A lysine on a loop of the tetratricopeptide repeat protein from Gimesia sat at the center of this binding site, with a nanobody's framework gathered around its side chain and backbone. That 112-residue nanobody was altered step by step, each time starting from the best design so far, the running best. Every structure and every effect on binding described here was computed, not measured.

The target sequence: MPGVEFAARKAVALAGLGKLDEALTVMEPFSDPSKIPHWLYLSRLADVYETGGELERSLECRAQAYEADIGNSALQLSYANALLRMDRDLQRAGQLVEELEQQKLSDQQETILPLVKGLLELNRGNYREAVNQCTEAVNRLKPYVANQAYSRLYADNARAYTAIALAELGEMEEAERLFQSALPRLEALKSKRTIERYQQAVQRSQT

The starting nanobody, numbered sequentially along its chain: EVQLVESGGGLVQAGGSLRLSCVASGIVFGNNYMAWYRQPPGNERDWVATILNGRTTYADSVKGRFTVSRDNAKNTLYLQMNSLEPEDTATYYCWDDNNEIWGQGTLVTVSS

The two are predicted to dock like this:
């Protein structure tokens, strides 16, 4: 039997190549709750749908995974991040962040939590606090970006969110510098919403 | 070069307890996904219990009766089985997801 984590990485890669049907076929053997924990299947399936551009289905899977294993900090973190990236259900995202702050987190989760908190404050319109949290996220991720692709992704997202917040605050020179540093990865990953948010923030500050 | 070796199976009466051990060689445990599976006679291999990043999850049929734990210093995964029922009769297997390997299995027989 192939390992579920290896199968999930393969399925995500296939989804990123536009082959969502093949990715879902790779994941199908794990859909039976007699084979692996069902929350684990749903969590990995959410990553596949997200990479494949099926954001609504991904969010549904993350909600179901969270409900299937209450108290799981990894699920709380991924669900909160998904809600915030889709600008959905700000109250629920806030509650998930509060739950996370009450738990013992792994070192990796402690590194990522300021990114999620920064995006929460950005969506609340608390731009200075968003800058503070996202700057903390970049600092915590810095030791890992040379050797870990996901850390580079998270750092670029944090820089982009910082740039959006700075543009809303009228600090345009720093905003543009940070945004340009993140832009190549945002374009490669087709992060249209984040790019559009920055452009809108710039427009608002120029009027 | 990587092996998992289960032990601790045997014959036990209903209501009894057993503790299974899975000793790993050639790998060092960490926070990786490890699990116990069981194969009842004439049936498929079913998931029993999982440990991942210190979090344990159990199949409904064993919840409250079985406990999985891991001792990283001894490279050993444990399954404590209490309140055993005849339906728990199976060969029990240890699984390591990172290396995609099974142990040889240990037979548990629960008599009524």

In the starting model, the lysine, target Lys35, formed a salt bridge with binder Glu44 and also met binder Tyr37, Arg45 and Trp47. The nanobody's CDR1 touched target Leu40, CDR2 reached from target Pro37 and Trp39 to Asn72, and CDR3 lay against the target's N-terminus.

The first step changed binder Tyr33 to Thr in CDR1, and the substitution sharply impaired predicted binding. The tyrosine had rested against target Leu40, whereas the threonine variant could not be placed reliably on the target. The shorter side chain may have left a gap that its neighbors, as they stood, could not fill.

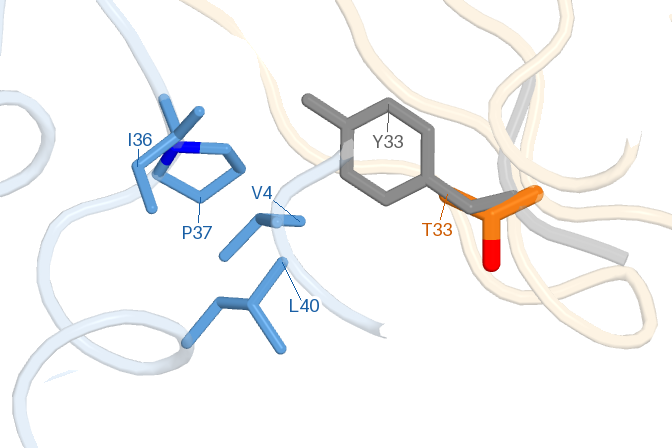
Tyr33 to Thr, laid onto the earlier pose near target Val4, Ile36, Pro37 and Leu40, with the old side chain gray, the new one orange and target residues blue. In every panel, a dashed line is a polar contact in that particular model; the discussion ignores those that don't recur across predictions.

Next came binder Tyr33 to Gly, along with Trp95 to Tyr and Asp97 to Asn in CDR3. On this prediction, the trio would make binding far weaker. Besides the ring at position 33, it replaced a tryptophan that grazed target Met1 and Gly3 and an aspartate that hydrogen-bonded to the backbone of target Val4 and Glu5. No dependable complex emerged, and the loss could not be assigned to any one substitution.

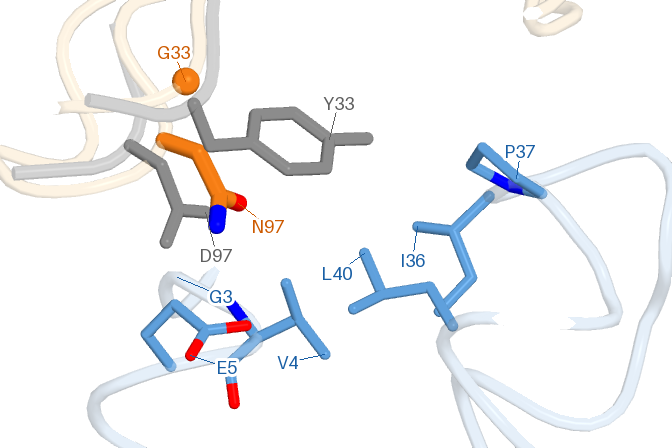
Asp97 to Asn and Tyr33 to Gly, overlaid on the earlier pose beside target Gly3, Val4, Glu5 and Leu40.

According to the structural model, changing binder Leu52 to Ile in CDR2 decreased binding. Leucine had only brushed target Trp39, Leu40 and Arg44, while isoleucine settled against Trp39. That closer contact did not explain the decline, and the starting design remained the running best.

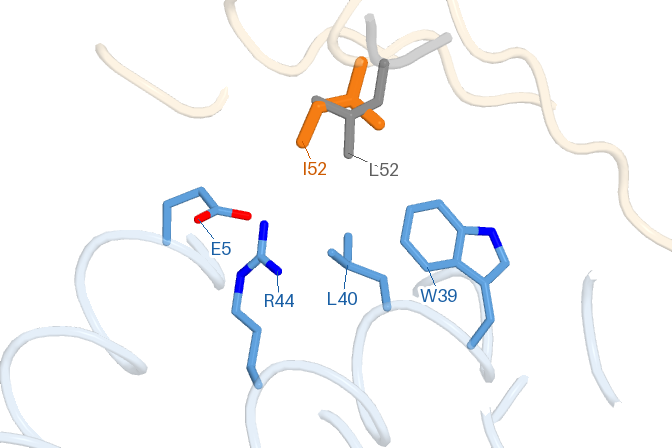
Leu52 to Ile, with target Glu5, Trp39, Leu40 and Arg44.

Swapped into the running best, Val28 to Thr in CDR1 boosted predicted binding. Neither residue made lasting contact with the target, so the interface offered no explanation. Threonine is similar in shape to valine but more polar, and it may have acted indirectly through the loop. Thr28 was carried forward.

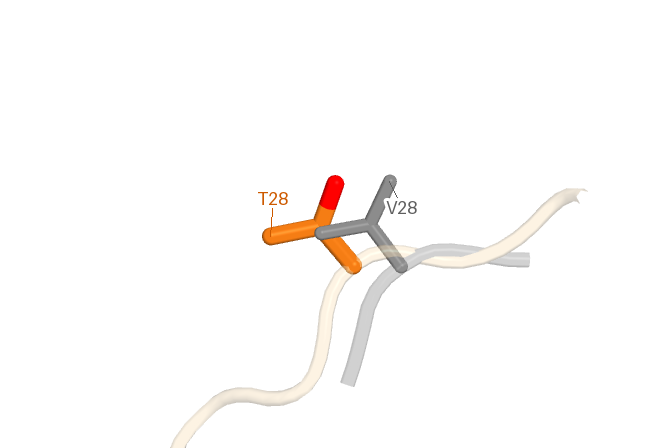
Val28 to Thr, with no target residue near enough to be drawn.

The next step, binder Thr57 to Met in CDR2, was predicted to make binding much weaker. Threonine had leaned on target Pro37 and hydrogen-bonded to target Trp39. With methionine, the model found no convincing arrangement, possibly because the hydroxyl suited to that bond was gone.

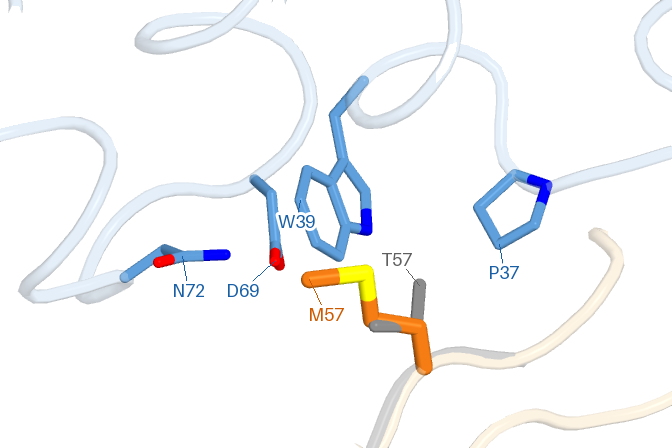
Thr57 to Met, placed on the earlier pose among target Pro37, Trp39, Asp69 and Asn72.

Binder Tyr33 to Phe, Arg55 to Lys and Glu100 to Asp came together, and in the model they greatly decreased binding. Tyr33 had been touching target Val4, Pro37 and Leu40. Arg55, in CDR2, had formed a salt bridge with target Asp69 and hydrogen bonds to the backbone of Ile70 and Gly71, while Glu100, in CDR3, had engaged target Pro2 and Gly3. Each substitution preserved the ring or the charge, yet the combination left the nanobody's position uncertain.

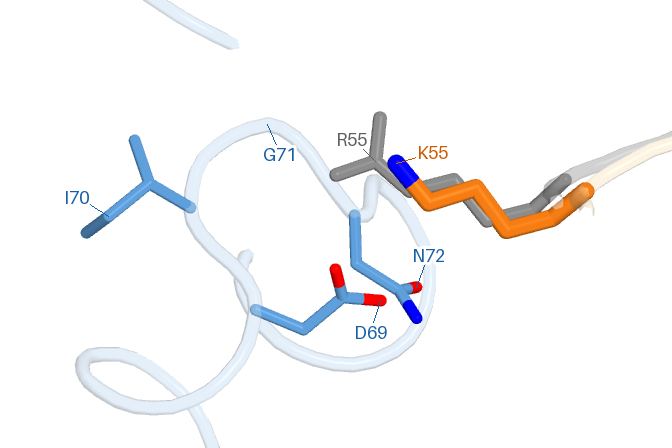
Arg55 to Lys, beside target Asp69, Ile70, Gly71 and Asn72.

Introduced alone, binder Asp97 to Glu severely impaired computed binding. Aspartate had sat against target Gly3 and bonded to the backbone of Val4 and Glu5 at the start of a helix, where exposed amide groups commonly welcome a carboxylate. Glutamate gave no trustworthy complex. Its extra carbon may have pushed the charge past those amides or toward the like charge of target Glu5.

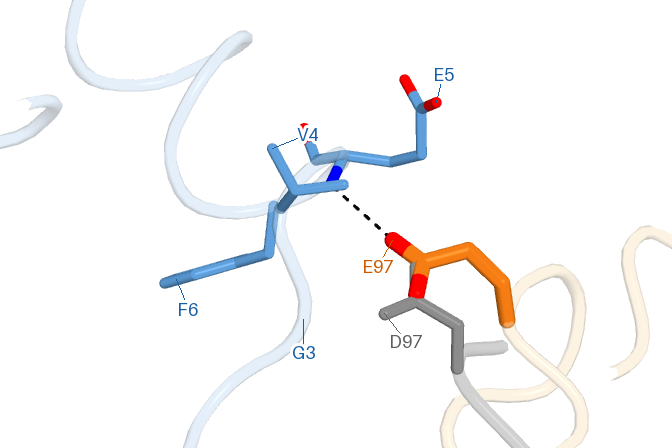
Asp97 to Glu, with target Gly3, Val4, Glu5 and Phe6.

The following step combined binder Thr50 to Ile in CDR2, Thr57 to Tyr and Trp95 to Ile. On this prediction, binding would be about the same. Ile50 kept the contact with target Pro37, and Tyr57 traded the threonine's contacts for packing against target Trp39 and Asp69 and hydrogen bonds to Asp69 and Asn72. Ile95 lost the tryptophan's contact with target Met1, while binder Trp47 gained contacts with target Pro33 and Ser34. Gains and losses may have canceled, and none of the three was kept.

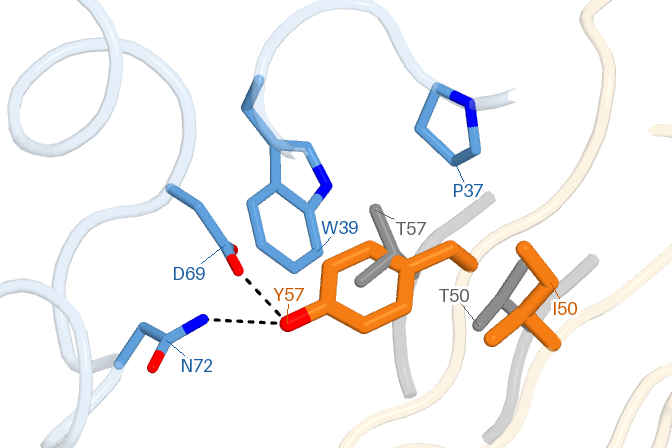
Thr57 to Tyr and Thr50 to Ile, near target Pro37, Trp39, Asp69 and Asn72.

According to the model, binder Trp95 to Val decreased binding steeply. The large ring had lain against target Met1, and the valine variant found no settled position. Losing that hydrophobic contact may have been costly, although the previous step had absorbed a similar loss alongside two other substitutions.

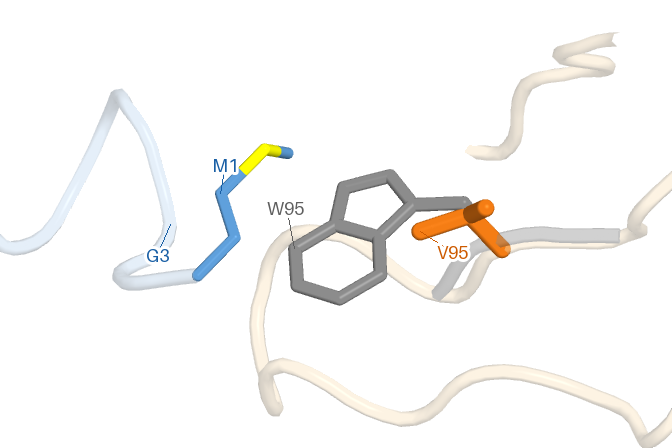
Trp95 to Val, superimposed on the earlier pose by target Met1 and Gly3.

Put into the running best, Tyr33 to Arg heavily impaired predicted binding. Tyrosine had covered target Val4, Pro37 and Leu40, and arginine yielded no reliable placement. A long, charged side chain was probably a poor match for that nonpolar patch.

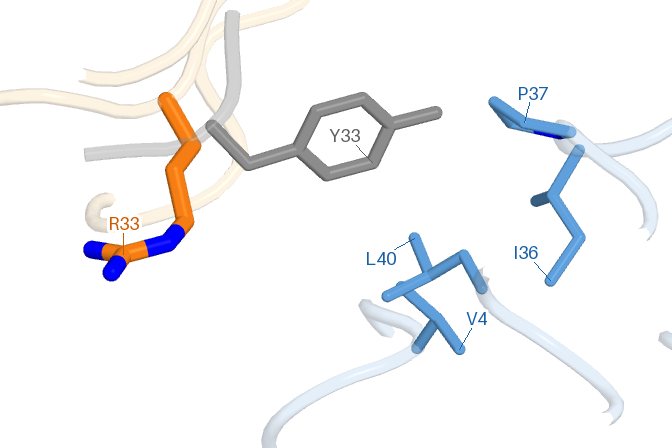
Tyr33 to Arg, laid onto the earlier pose beside target Val4, Ile36, Pro37 and Leu40.

Binder Thr57 to Ser, on the next prediction, would make binding stronger. Serine retained both the packing against target Pro37 and the hydrogen bond to target Trp39. The unchanged contacts did not account for the gain, though shedding a methyl group may have eased the hydroxyl's fit. Ser57 joined Thr28 in the running best.

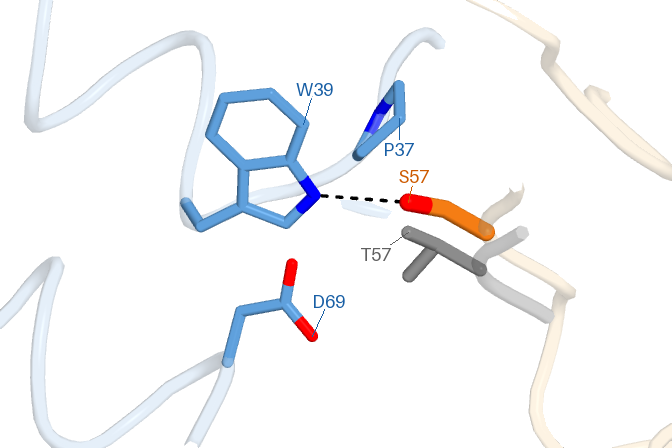
Thr57 to Ser, with target Pro37, Trp39 and Asp69.

Binder Tyr33 to Thr was then tried on this updated design, where it greatly decreased modelled binding. Threonine touched and hydrogen-bonded to target Glu5 but gave up the tyrosine's packing against target Val4 and Leu40. Binder Arg55 also lost its bond to target Gly71. The new polar contact apparently did not repay the lost hydrophobic cover.

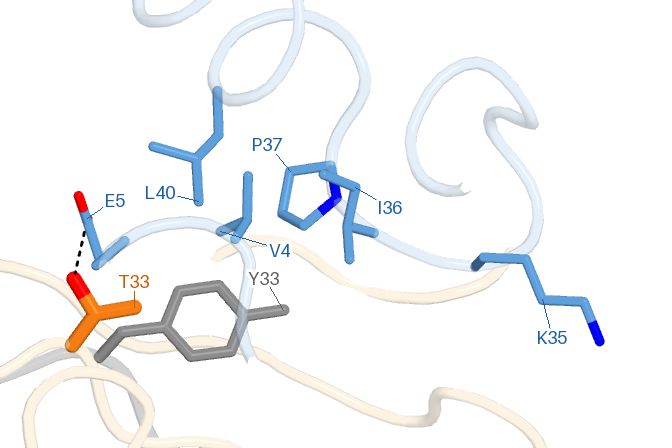
Tyr33 to Thr, among target Val4, Glu5, Lys35, Ile36, Pro37 and Leu40.

Swapped in together, binder Arg55 to His, Ser57 to Leu and Trp95 to Leu badly impaired predicted binding. Histidine lacks the reach and steady charge that arginine had brought to target Asp69, and Leu57 had no hydroxyl to offer target Trp39. Trp95 had only skimmed target Met1 and Gly3. The resulting complex was too uncertain to interpret, and the three effects could not be separated.

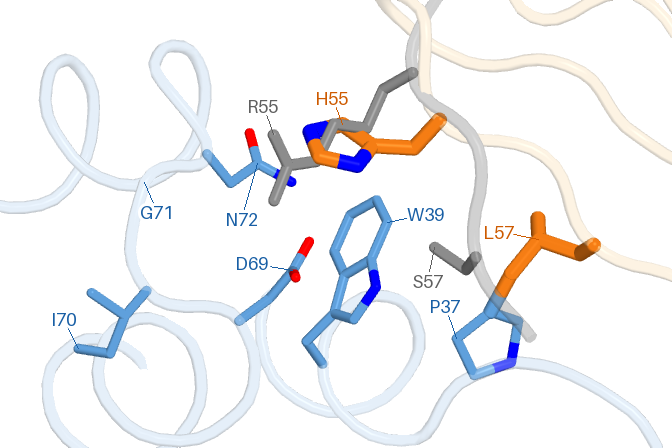
Arg55 to His and Ser57 to Leu, overlaid on the earlier pose with target Pro37, Trp39 and Asp69 through Asn72.

Binder Thr50 to Leu was predicted to make binding far weaker. Both side chains rested on target Pro37, but with leucine present, binder Ser57 lost its own contact with that proline, even as binder Asp46 and Trp47 gained packing against target Ser34. The bulkier residue may have shifted the loop's seating, though these small changes hardly explained so large a drop.

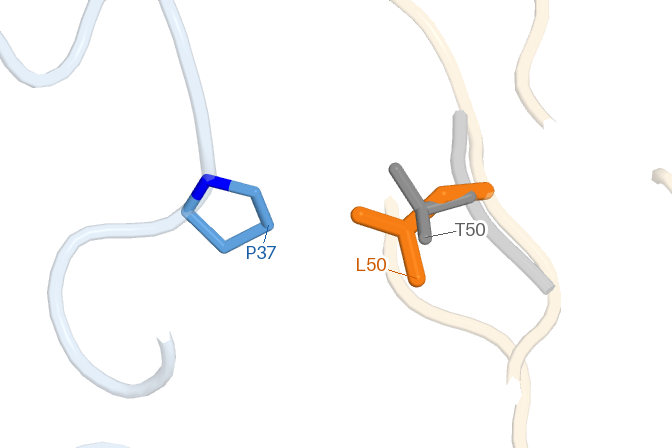
Thr50 to Leu, next to target Pro37.

Binder Tyr33 to Thr, Thr50 to Leu and Leu52 to Ile were then combined. According to the structural model, they increased binding, and all three were kept. Thr33 left target Val4 and Leu40 and only grazed Glu5, Leu50 stayed on target Pro37, and Ile52 covered both target Trp39 and Leu40, where leucine had met only Leu40. In the framework, binder Tyr37, Asp46 and Trp47 gained contacts with target Met1, Ser34 and Pro33, respectively.

Each of these substitutions had lowered predicted binding alone, although Ile52 had been tested on the starting design. One plausible reading is that removing the tyrosine ring made room for Leu50, while Ile52 maintained cover over target Leu40.

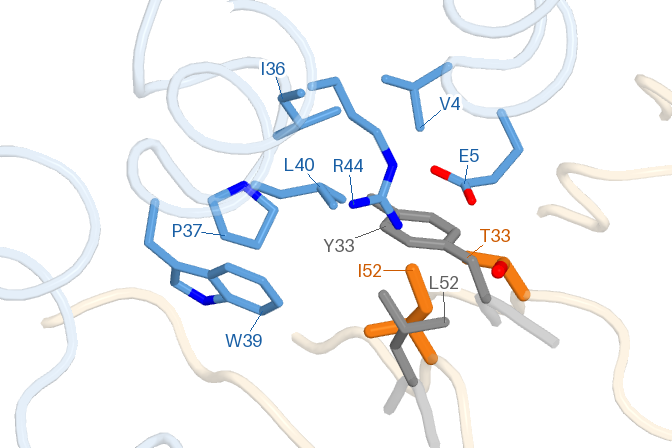
Leu52 to Ile and Tyr33 to Thr, near target Val4, Glu5, Pro37, Trp39 and Leu40.

That design was the overall best, with far stronger predicted binding than the start and a confidently modelled interface. It carried Val28 to Thr, Tyr33 to Thr, Thr50 to Leu, Leu52 to Ile and Thr57 to Ser.

The final nanobody: EVQLVESGGGLVQAGGSLRLSCVASGITFGNNTMAWYRQPPGNERDWVALIINGRTSYADSVKGRFTVSRDNAKNTLYLQMNSLEPEDTATYYCWDDNNEIWGQGTLVTVSS

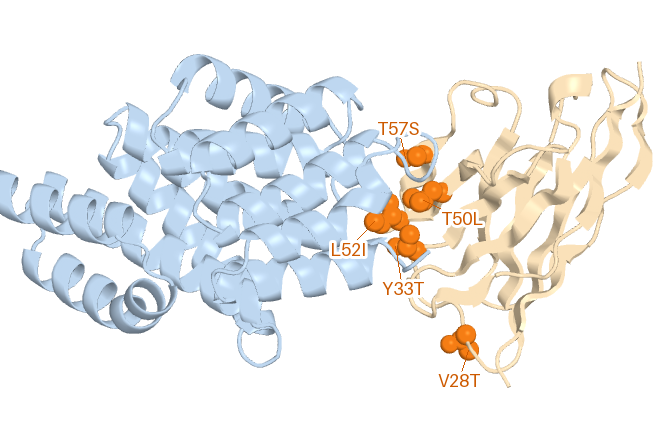
The whole final complex, with the target pale blue, the binder pale orange and the side chains that differ from the start as orange spheres.

The predictions favored a binder that held the target's Lys35 loop with its framework: aromatic Tyr37 and Trp47 along the loop, Arg45 bonding through its backbone, and acidic Glu44 and Asp46 pairing with the lysine. Those positions were never varied. At the target's N-terminus, binder Asp97 and Glu100 supplied hydrogen bonds to the backbone, with the shorter acid preferred at 97. Facing target Pro37 and Trp39, a small hydroxyl side chain did best at binder position 57, and away from the interface, threonine was preferred to valine at 28.

Over target Pro37, Trp39 and Leu40, the models favored treating binder positions 33, 50 and 52 as a unit, with a small Thr33 beside aliphatic Leu50 and Ile52. They disfavored making any of those three substitutions alone, as well as arginine at 33, methionine at 57 and valine at 95. Binder Arg55 and Glu100 were replaced only in losing combinations, so keeping them was the cautious reading of the predictions.